# Shaping a nanobody interface on 3-mercaptopyruvate sulfurtransferase

A binder to this site on 3-mercaptopyruvate sulfurtransferase, from Enterobacterales, faces a mixed chemical problem. A short helix and neighboring loops place nonpolar side chains right beside acidic ones, so covering the first risks stripping water from the second.

Target sequence: MSTTWFVGADWLAEHIDDPEIQIIDARMASPGQEDRNVAQEYLNGHIPGAVFFDIEALSDHTSPLPHMLPRPETFAVAMRELGVNQDKHLIVYDEGNLFSAPRAWWMLRTFGVEKVSILGVDLQAGSAMICC

Starting nanobody (VHH): QVQLQESGGGLVQPGGSLRLSCAASGDTSILQRMGWYRQSPGKQRELVATITRSGTTKHVYSVKGRFTISRENAKNAWYLQMNSLKPEDTGVYYCHALSSSLRDSWGQGTQVTVSS

Folding the sequences together gives this model.
Amino acid sequence: MSTTWFVGADWLAEHIDDPEIQIIDARMASPGQEDRNVAQEYLNGHIPGAVFFDIEALSDHTSPLPHMLPRPETFAVAMRELGVNQDKHLIVYDEGNLFSAPRAWWMLRTFGVEKVSILGVDLQAGSAMICC
Amino acid sequence: QVQLQESGGGLVQPGGSLRLSCAASGDTSILQRMGWYRQSPGKQRELVATITRSGTTKHVYSVKGRFTISRENAKNAWYLQMNSLKPEDTGVYYCHALSSSLRDSWGQGTQVTVSS
């Protein structure tokens, strides 16, 4: 099955109220930004309808390696609590630098989501495209 | 930034009609999707109708056939024609716009009351 890896902002604006789409805010603080409160940034503003996918909270911290995958049952509970439906088309975004959205995309795919795309078309051109 | 202002609300008897208007100002060239939402007391805000930059319209089932969304390109405005109004249509109606940057803007709301 063909899956679109990326979708543009204009496509998402046109489909934003489609019940078969769920939007995932996967913003994450980059190295050197440790005093950012990304959860608060989400509360202050996000793409309409997006749920916050907290990569830090979802990572397995029992490993010495950062951001290791959680156990499958832990991930499933978290997705259920967020209301994420694995049968829908999930659209993942970050602030437009692709720092964390590919990680969230990969986590979702690894745990069985078939239709996942990353929002982002023109990240470095300064065009009308936006992820924060 | 885009600023939105609604007008046209009021009190109307069941079966009557109202036309809501939303005027947009500011950087309106970036608007991709314009719409109307409503909120009855004690309930969540719900979608009523949308129209895209290309002219595609959608209406929720409860208003289909009674309400019509339209836009006027020259005035940066869109409208909600509400016919055959029912008491359950009572609420605060908000215009809404979504830009190409996926940021939304809301008006302050206009009251529609359908009562005898």

Residues are numbered sequentially along each chain, without an antibody numbering scheme. All structures and outcomes here are model predictions, untested by experiment.

At the outset, the binder's CDR3 residues Leu98 and Leu102 cover a nonpolar patch formed by the target's Ala9, Leu12, Ala13, Ile16, Ile47 and Pro48. In CDR1, Arg33 forms a salt bridge with target Asp17. Each design is compared with the parent sequence, meaning the best one so far.

## L98M

L98M ranks lower than the parent sequence. The binder's Leu98 rests against target Ala13, Ile16 and Pro48, whereas the methionine variant has no reliable pose. Both side chains are nonpolar, which suggests that leucine's branched shape matters too.

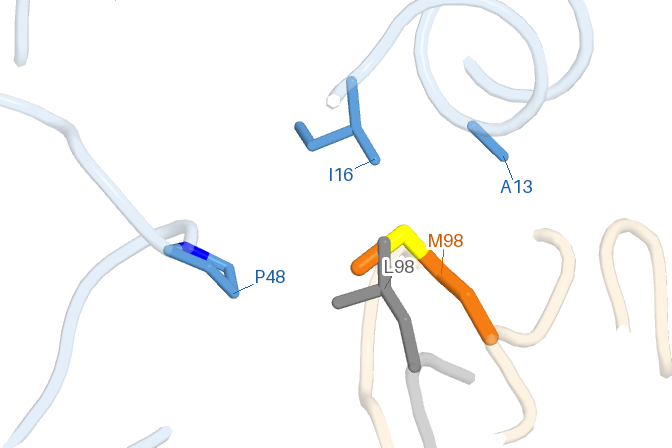
L98M beside target Ala13, Ile16 and Pro48, with the old side chain gray, the new one orange and target residues blue. Here and below, any dashes link polar atoms that lie close in one sampled model; the text goes by what most predictions agree on, which may be fewer bonds.

## S100V and L102Y

Together, S100V and L102Y leave the ranking essentially unchanged, and the parent stays. In CDR3, Ser100 only grazes target Ala9, while Val100 meets Ala128. Tyr102 keeps leucine's contacts with target Leu12, Ala13 and Ile47, adds Ile16 and Met129, and hydrogen bonds to the Ala9 backbone. Binder residues 32 and 33 also gain packing, but Leu98 and Asp104 lose target Pro48, so gains and losses may cancel.

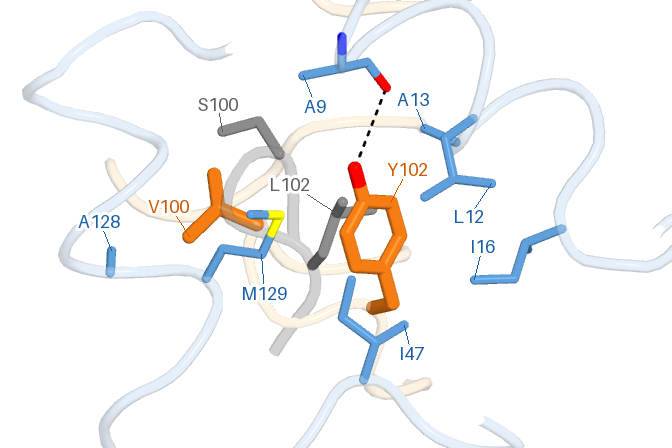
S100V and L102Y among target Ala9, Leu12, Ala13, Ile16, Ile47, Ala128 and Met129.

## L102K

L102K is predicted to impair binding. The binder's Leu102 sits among target Ala9, Leu12, Ala13 and Ile47, and with lysine the complex cannot be modelled confidently. Burying a charge among these hydrocarbon groups is probably costly.

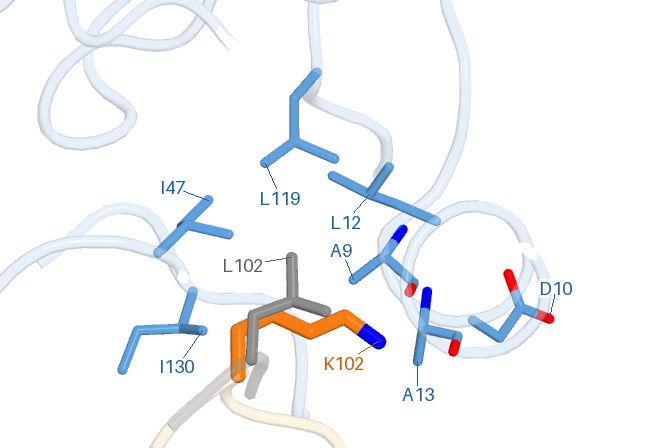
L102K overlaid on the parent's pose, near target Ala9, Leu12, Ala13 and Ile47.

## L98N

The substitution L98N is computed to be unfavorable, and no dependable pose emerges. Asparagine is close to leucine in size, but the side chains of target Ala13, Ile16 and Pro48 offer its amide no hydrogen-bonding partner.

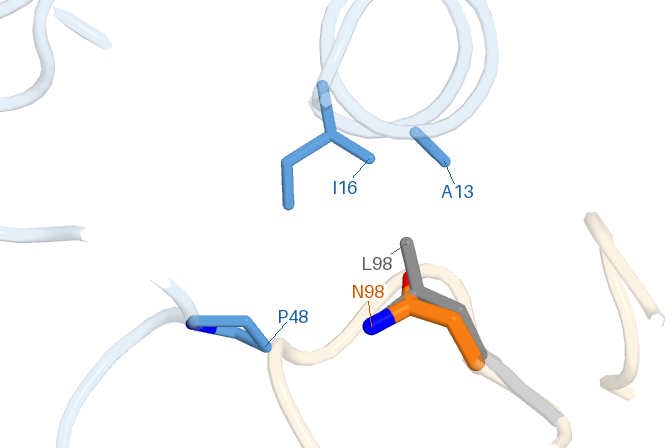
L98N overlaid on the parent's pose, beside target Ala13, Ile16 and Pro48.

## S54N and L98A

Combining S54N with L98A gives a design that ranks lower, with an uncertain pose. Ser54 in CDR2 has no persistent target contact, whereas alanine removes most of the side chain that covers target Ala13, Ile16 and Pro48. That loss is a plausible cause, although the two substitutions are not separated.

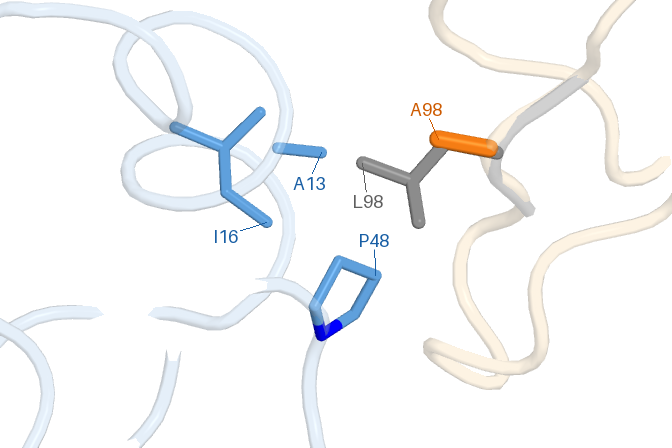
L98A overlaid on the parent's pose, beside target Ala13, Ile16 and Pro48.

## Q32A

With Q32A the modelled interface improves, and this design becomes the parent sequence. Glutamine and alanine at this CDR1 position both just brush target Asp10 and Ala13. The gains lie elsewhere: the binder's Arg53 forms a salt bridge with Asp10, Thr56 meets Glu14, and Arg33 settles against Ala13. Removing the glutamine may let these neighbors approach the helix more favorably.

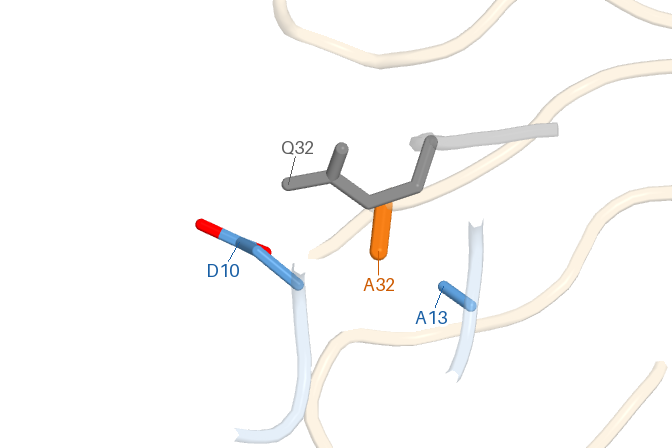
Q32A next to target Asp10 and Ala13.

## R103G

R103G is predicted to destabilize the complex greatly. In the parent, Arg103 of CDR3 lies against target His46, close to the like charge of target Arg27. Glycine removes that possible repulsion, yet leaves no credible pose. Lost packing and a more flexible loop may outweigh any electrostatic relief.

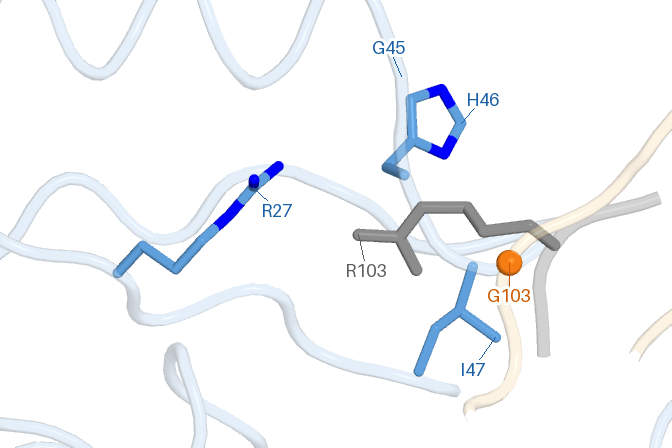
R103G near target Arg27, Gly45, His46 and Ile47.

## R103T

R103T ranks far lower, again without a trustworthy pose. Threonine is much less flexible than glycine, so loop mobility alone is an unlikely explanation for both results. Neither residue has the length that lets arginine lie along target His46.

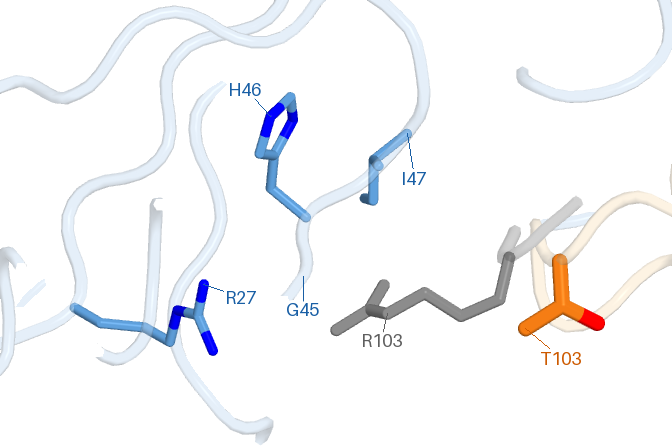
R103T near target Arg27, Gly45, His46 and Ile47.

## A32Y and D104E

The pair A32Y and D104E is computed to be favorable, and both enter the parent sequence. Where alanine hardly reaches the target, Tyr32 lies against Ala9 and Asp10. In CDR3, Glu104 keeps aspartate's contact with target Pro48, while Leu102 loses Ala9. The ring's broader coverage of the helix is an appealing explanation, but neither substitution can take the credit alone.

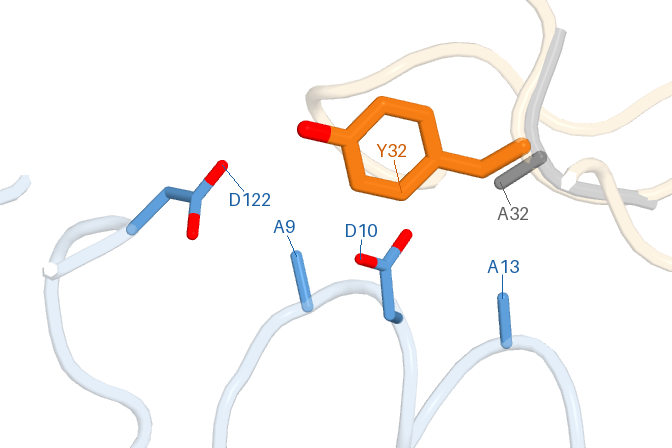
A32Y with target Ala9, Asp10, Ala13 and Asp122.

## L102V

The modelled interface deteriorates sharply with L102V, and the binder's placement becomes uncertain. Valine remains nonpolar but is a carbon shorter and branches nearer the backbone. It probably cannot fill the space that Leu102 occupies among target Leu12, Ala13 and Ile47.

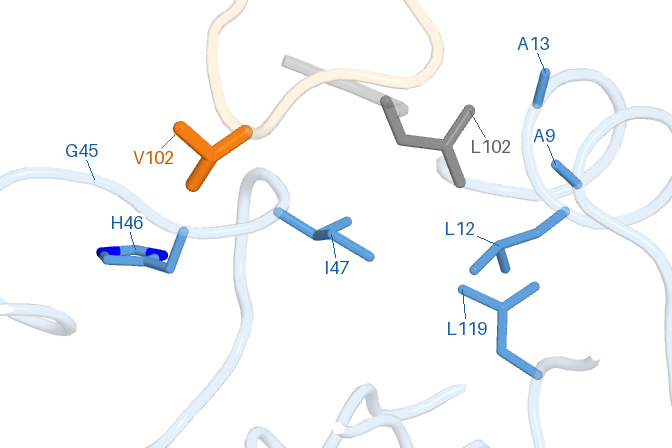
L102V overlaid on the parent's pose, near target Leu12, Ala13 and Ile47.

## L98F and R103H

A design carrying L98F and R103H ranks far below the parent. The pose shifts: Phe98 keeps target Ala13 but trades Ile16 and Pro48 for Leu12 and Ile47, while the binder's Leu102 loses Leu12 and Ala13. The larger ring may be crowding out its neighbor.

His103 hydrogen bonds to target Arg27 and packs along Gly45 and His46, and the binder's Thr52 and Ser54 gain hydrogen bonds to Glu14. These additions evidently do not compensate, though the loss cannot be assigned to either substitution.

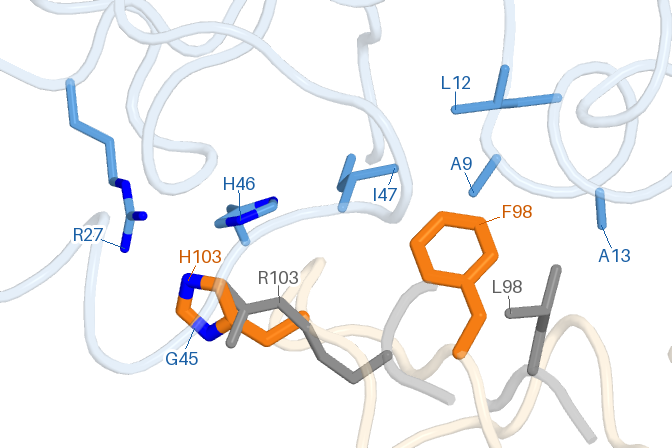
L98F and R103H among target Leu12, Ala13, Arg27, Gly45, His46 and Ile47.

## K58L

K58L is predicted to impair binding severely, and it yields no reliable pose. Lys58 in CDR2 hydrogen bonds to the backbone of target Glu14. Leucine's side chain cannot donate that bond, and it also removes a positive charge beside an acidic surface.

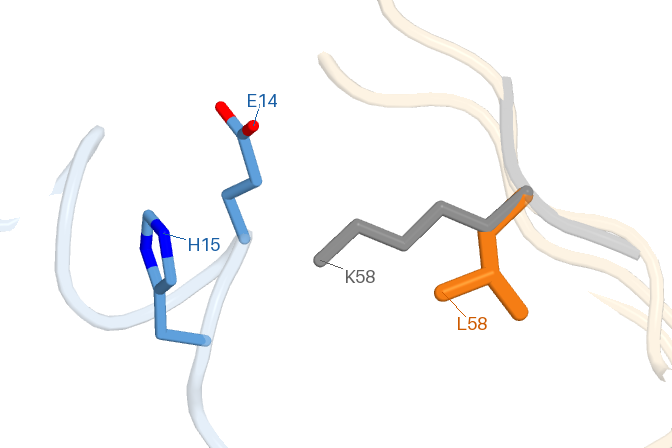
K58L overlaid on the parent's pose, near target Glu14 and His15.

## Y32E and K58L

Pairing Y32E with K58L is computed to be strongly unfavorable. In a shifted pose, Glu32 gives up tyrosine's contacts with target Ala9 and Asp10, touching Ala13 and approaching the like charge of Glu14. Leu58 meets target Asp17 instead of bonding to Glu14, and the binder's Arg53 loses its salt bridge to Asp10, although new hydrogen bonds form elsewhere. Repulsion may contribute, but K58L alone already ranks far lower, so the glutamate's share is unknown.

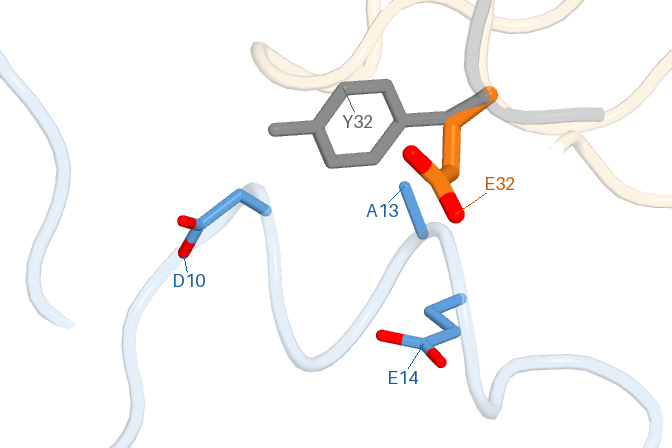
Y32E near target Asp10, Ala13 and Glu14, with the parent binder overlaid on the new pose.

## Y32N

Y32N ranks much lower than the parent. Asn32 hydrogen bonds to target Asp10 but loses tyrosine's contact with Ala9, which the binder's Leu102 picks up. Meanwhile the salt bridge from Arg53 to Asp10 disappears. That bridge is also absent with glutamine at position 32, suggesting that an amide here interferes with a more valuable pairing.

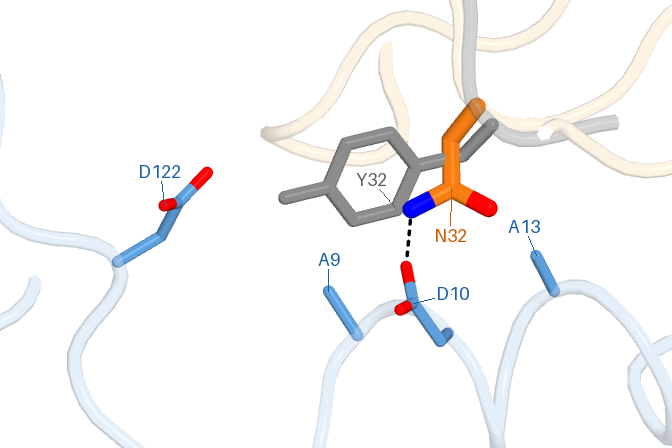
Y32N with target Ala9, Asp10, Ala13 and Asp122.

## L102T

A large destabilization of the complex is predicted for L102T, with no convincing pose. Threonine shares valine's short reach and brings a hydroxyl to the nonpolar surface of target Leu12, Ala13 and Ile47. The earlier tyrosine also carries a hydroxyl, but has a large ring to pack there and finds a backbone partner.

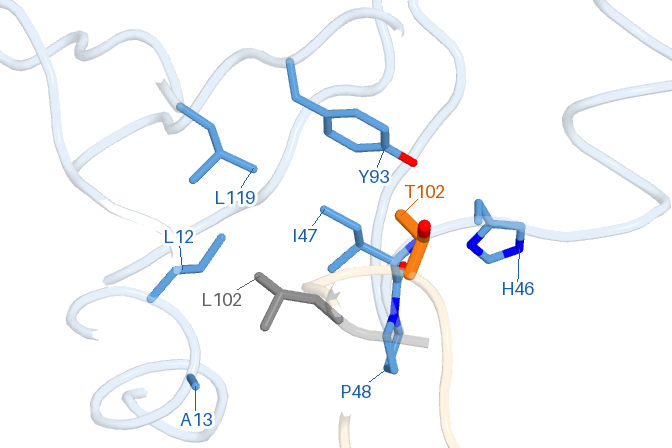
L102T overlaid on the parent's pose, near target Leu12, Ala13 and Ile47.

## S101R

S101R is predicted to improve binding and joins the parent sequence. Ser101 in CDR3 scarcely contacts target Ile47, while the longer arginine reaches Cys132. The binder's Tyr32 also gains packing and a hydrogen bond with target Asp122, and Arg53 adds packing against Asp10. Arginine makes no salt bridge of its own, so the benefit may come from its reach and these indirect adjustments.

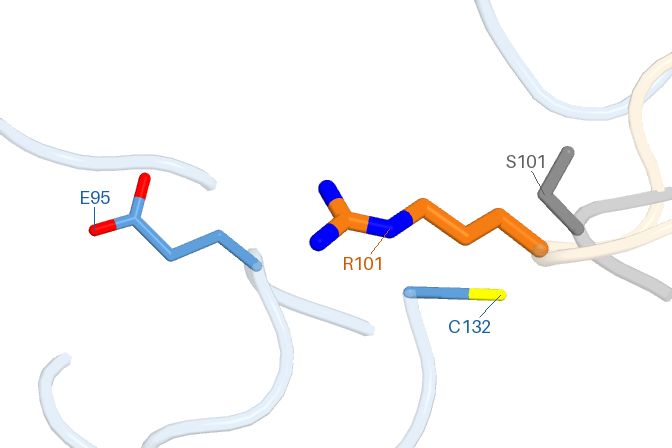
S101R with target Glu95 and Cys132.

## R103Q

R103Q causes a steep deterioration of the modelled interface. Arg103 runs along target Gly45 and His46, but glutamine merely skims Cys132. As the pose shifts, the binder's Tyr32 loses its packing on target Asp122, and Arg53 loses its salt bridge to Asp10. Despite the nearby target Arg27, this arginine appears to help position the whole binder.

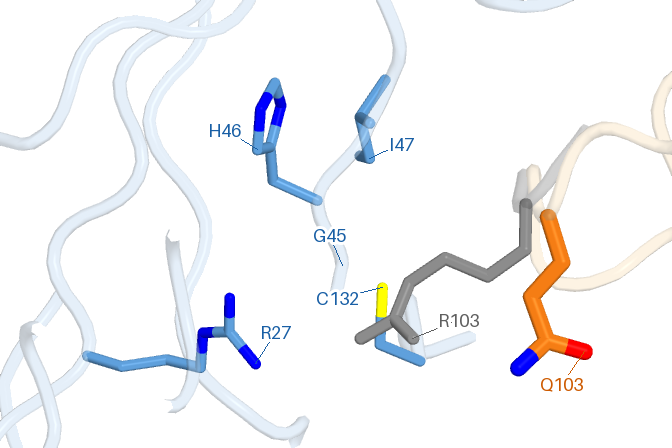
R103Q near target Arg27, Gly45, His46 and Cys132.

## R33L

R33L ranks far lower, and its pose is unresolved. The binder's Arg33 both packs against target Ala13 and forms a salt bridge with Asp17. Leucine could offer nonpolar contact but cannot pair with the carboxylate, which probably explains the drop.

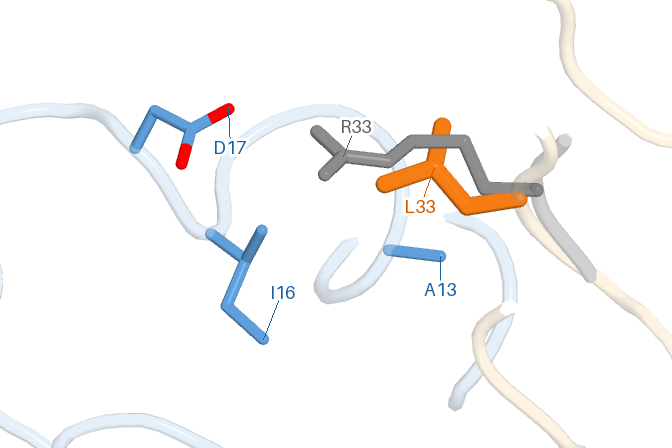
R33L overlaid on the parent's pose, near target Ala13, Ile16 and Asp17.

## The resulting design

The best design carries Q32Y, S101R and D104E relative to the start. It ranks far higher than the starting nanobody, and its interface is predicted with confidence.

Final sequence: QVQLQESGGGLVQPGGSLRLSCAASGDTSILYRMGWYRQSPGKQRELVATITRSGTTKHVYSVKGRFTISRENAKNAWYLQMNSLKPEDTGVYYCHALSSRLRESWGQGTQVTVSS

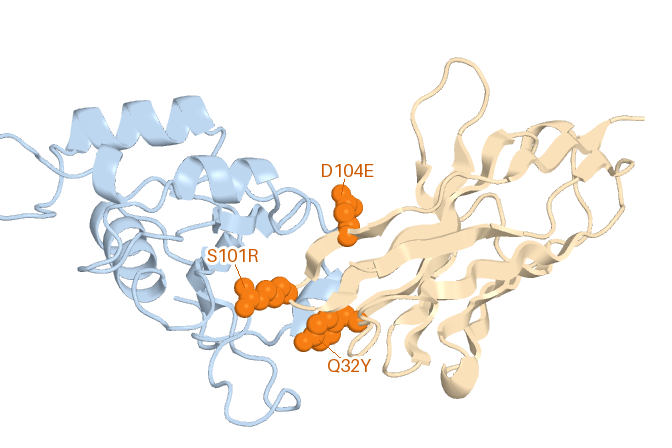
The whole final complex, with the target pale blue, the binder pale orange and side chains that differ from the start as orange spheres.

## What this target asks of a binder

The predictions favor a closely fitted nonpolar center, with binder Leu98 on target Ala13, Ile16 and Pro48, and Leu102 on Ala9, Leu12, Ala13, Ile47 and Leu119. No replacement tried at 98 matches leucine. Position 102 tolerates tyrosine alongside S100V, but short or charged side chains fare poorly.

Around this center, the models favor long, basic binder residues: Arg33 paired with target Asp17, Arg53 with Asp10, and Lys58 with the Glu14 backbone. Arg101 reaches target Cys132, and Arg103 along Gly45 and His46 outranks every alternative tried, despite the like charge nearby. At binder position 32, the favored tyrosine covers target Ala9 and Asp10 and bonds to Asp122. Glu104 keeps contact with target Pro48, though its separate value is unknown.

The predictions argue against amides at 32, leucine in place of Arg33 or Lys58, and new hydrogen bonds that come at the expense of the central packing or the salt bridge to target Asp10.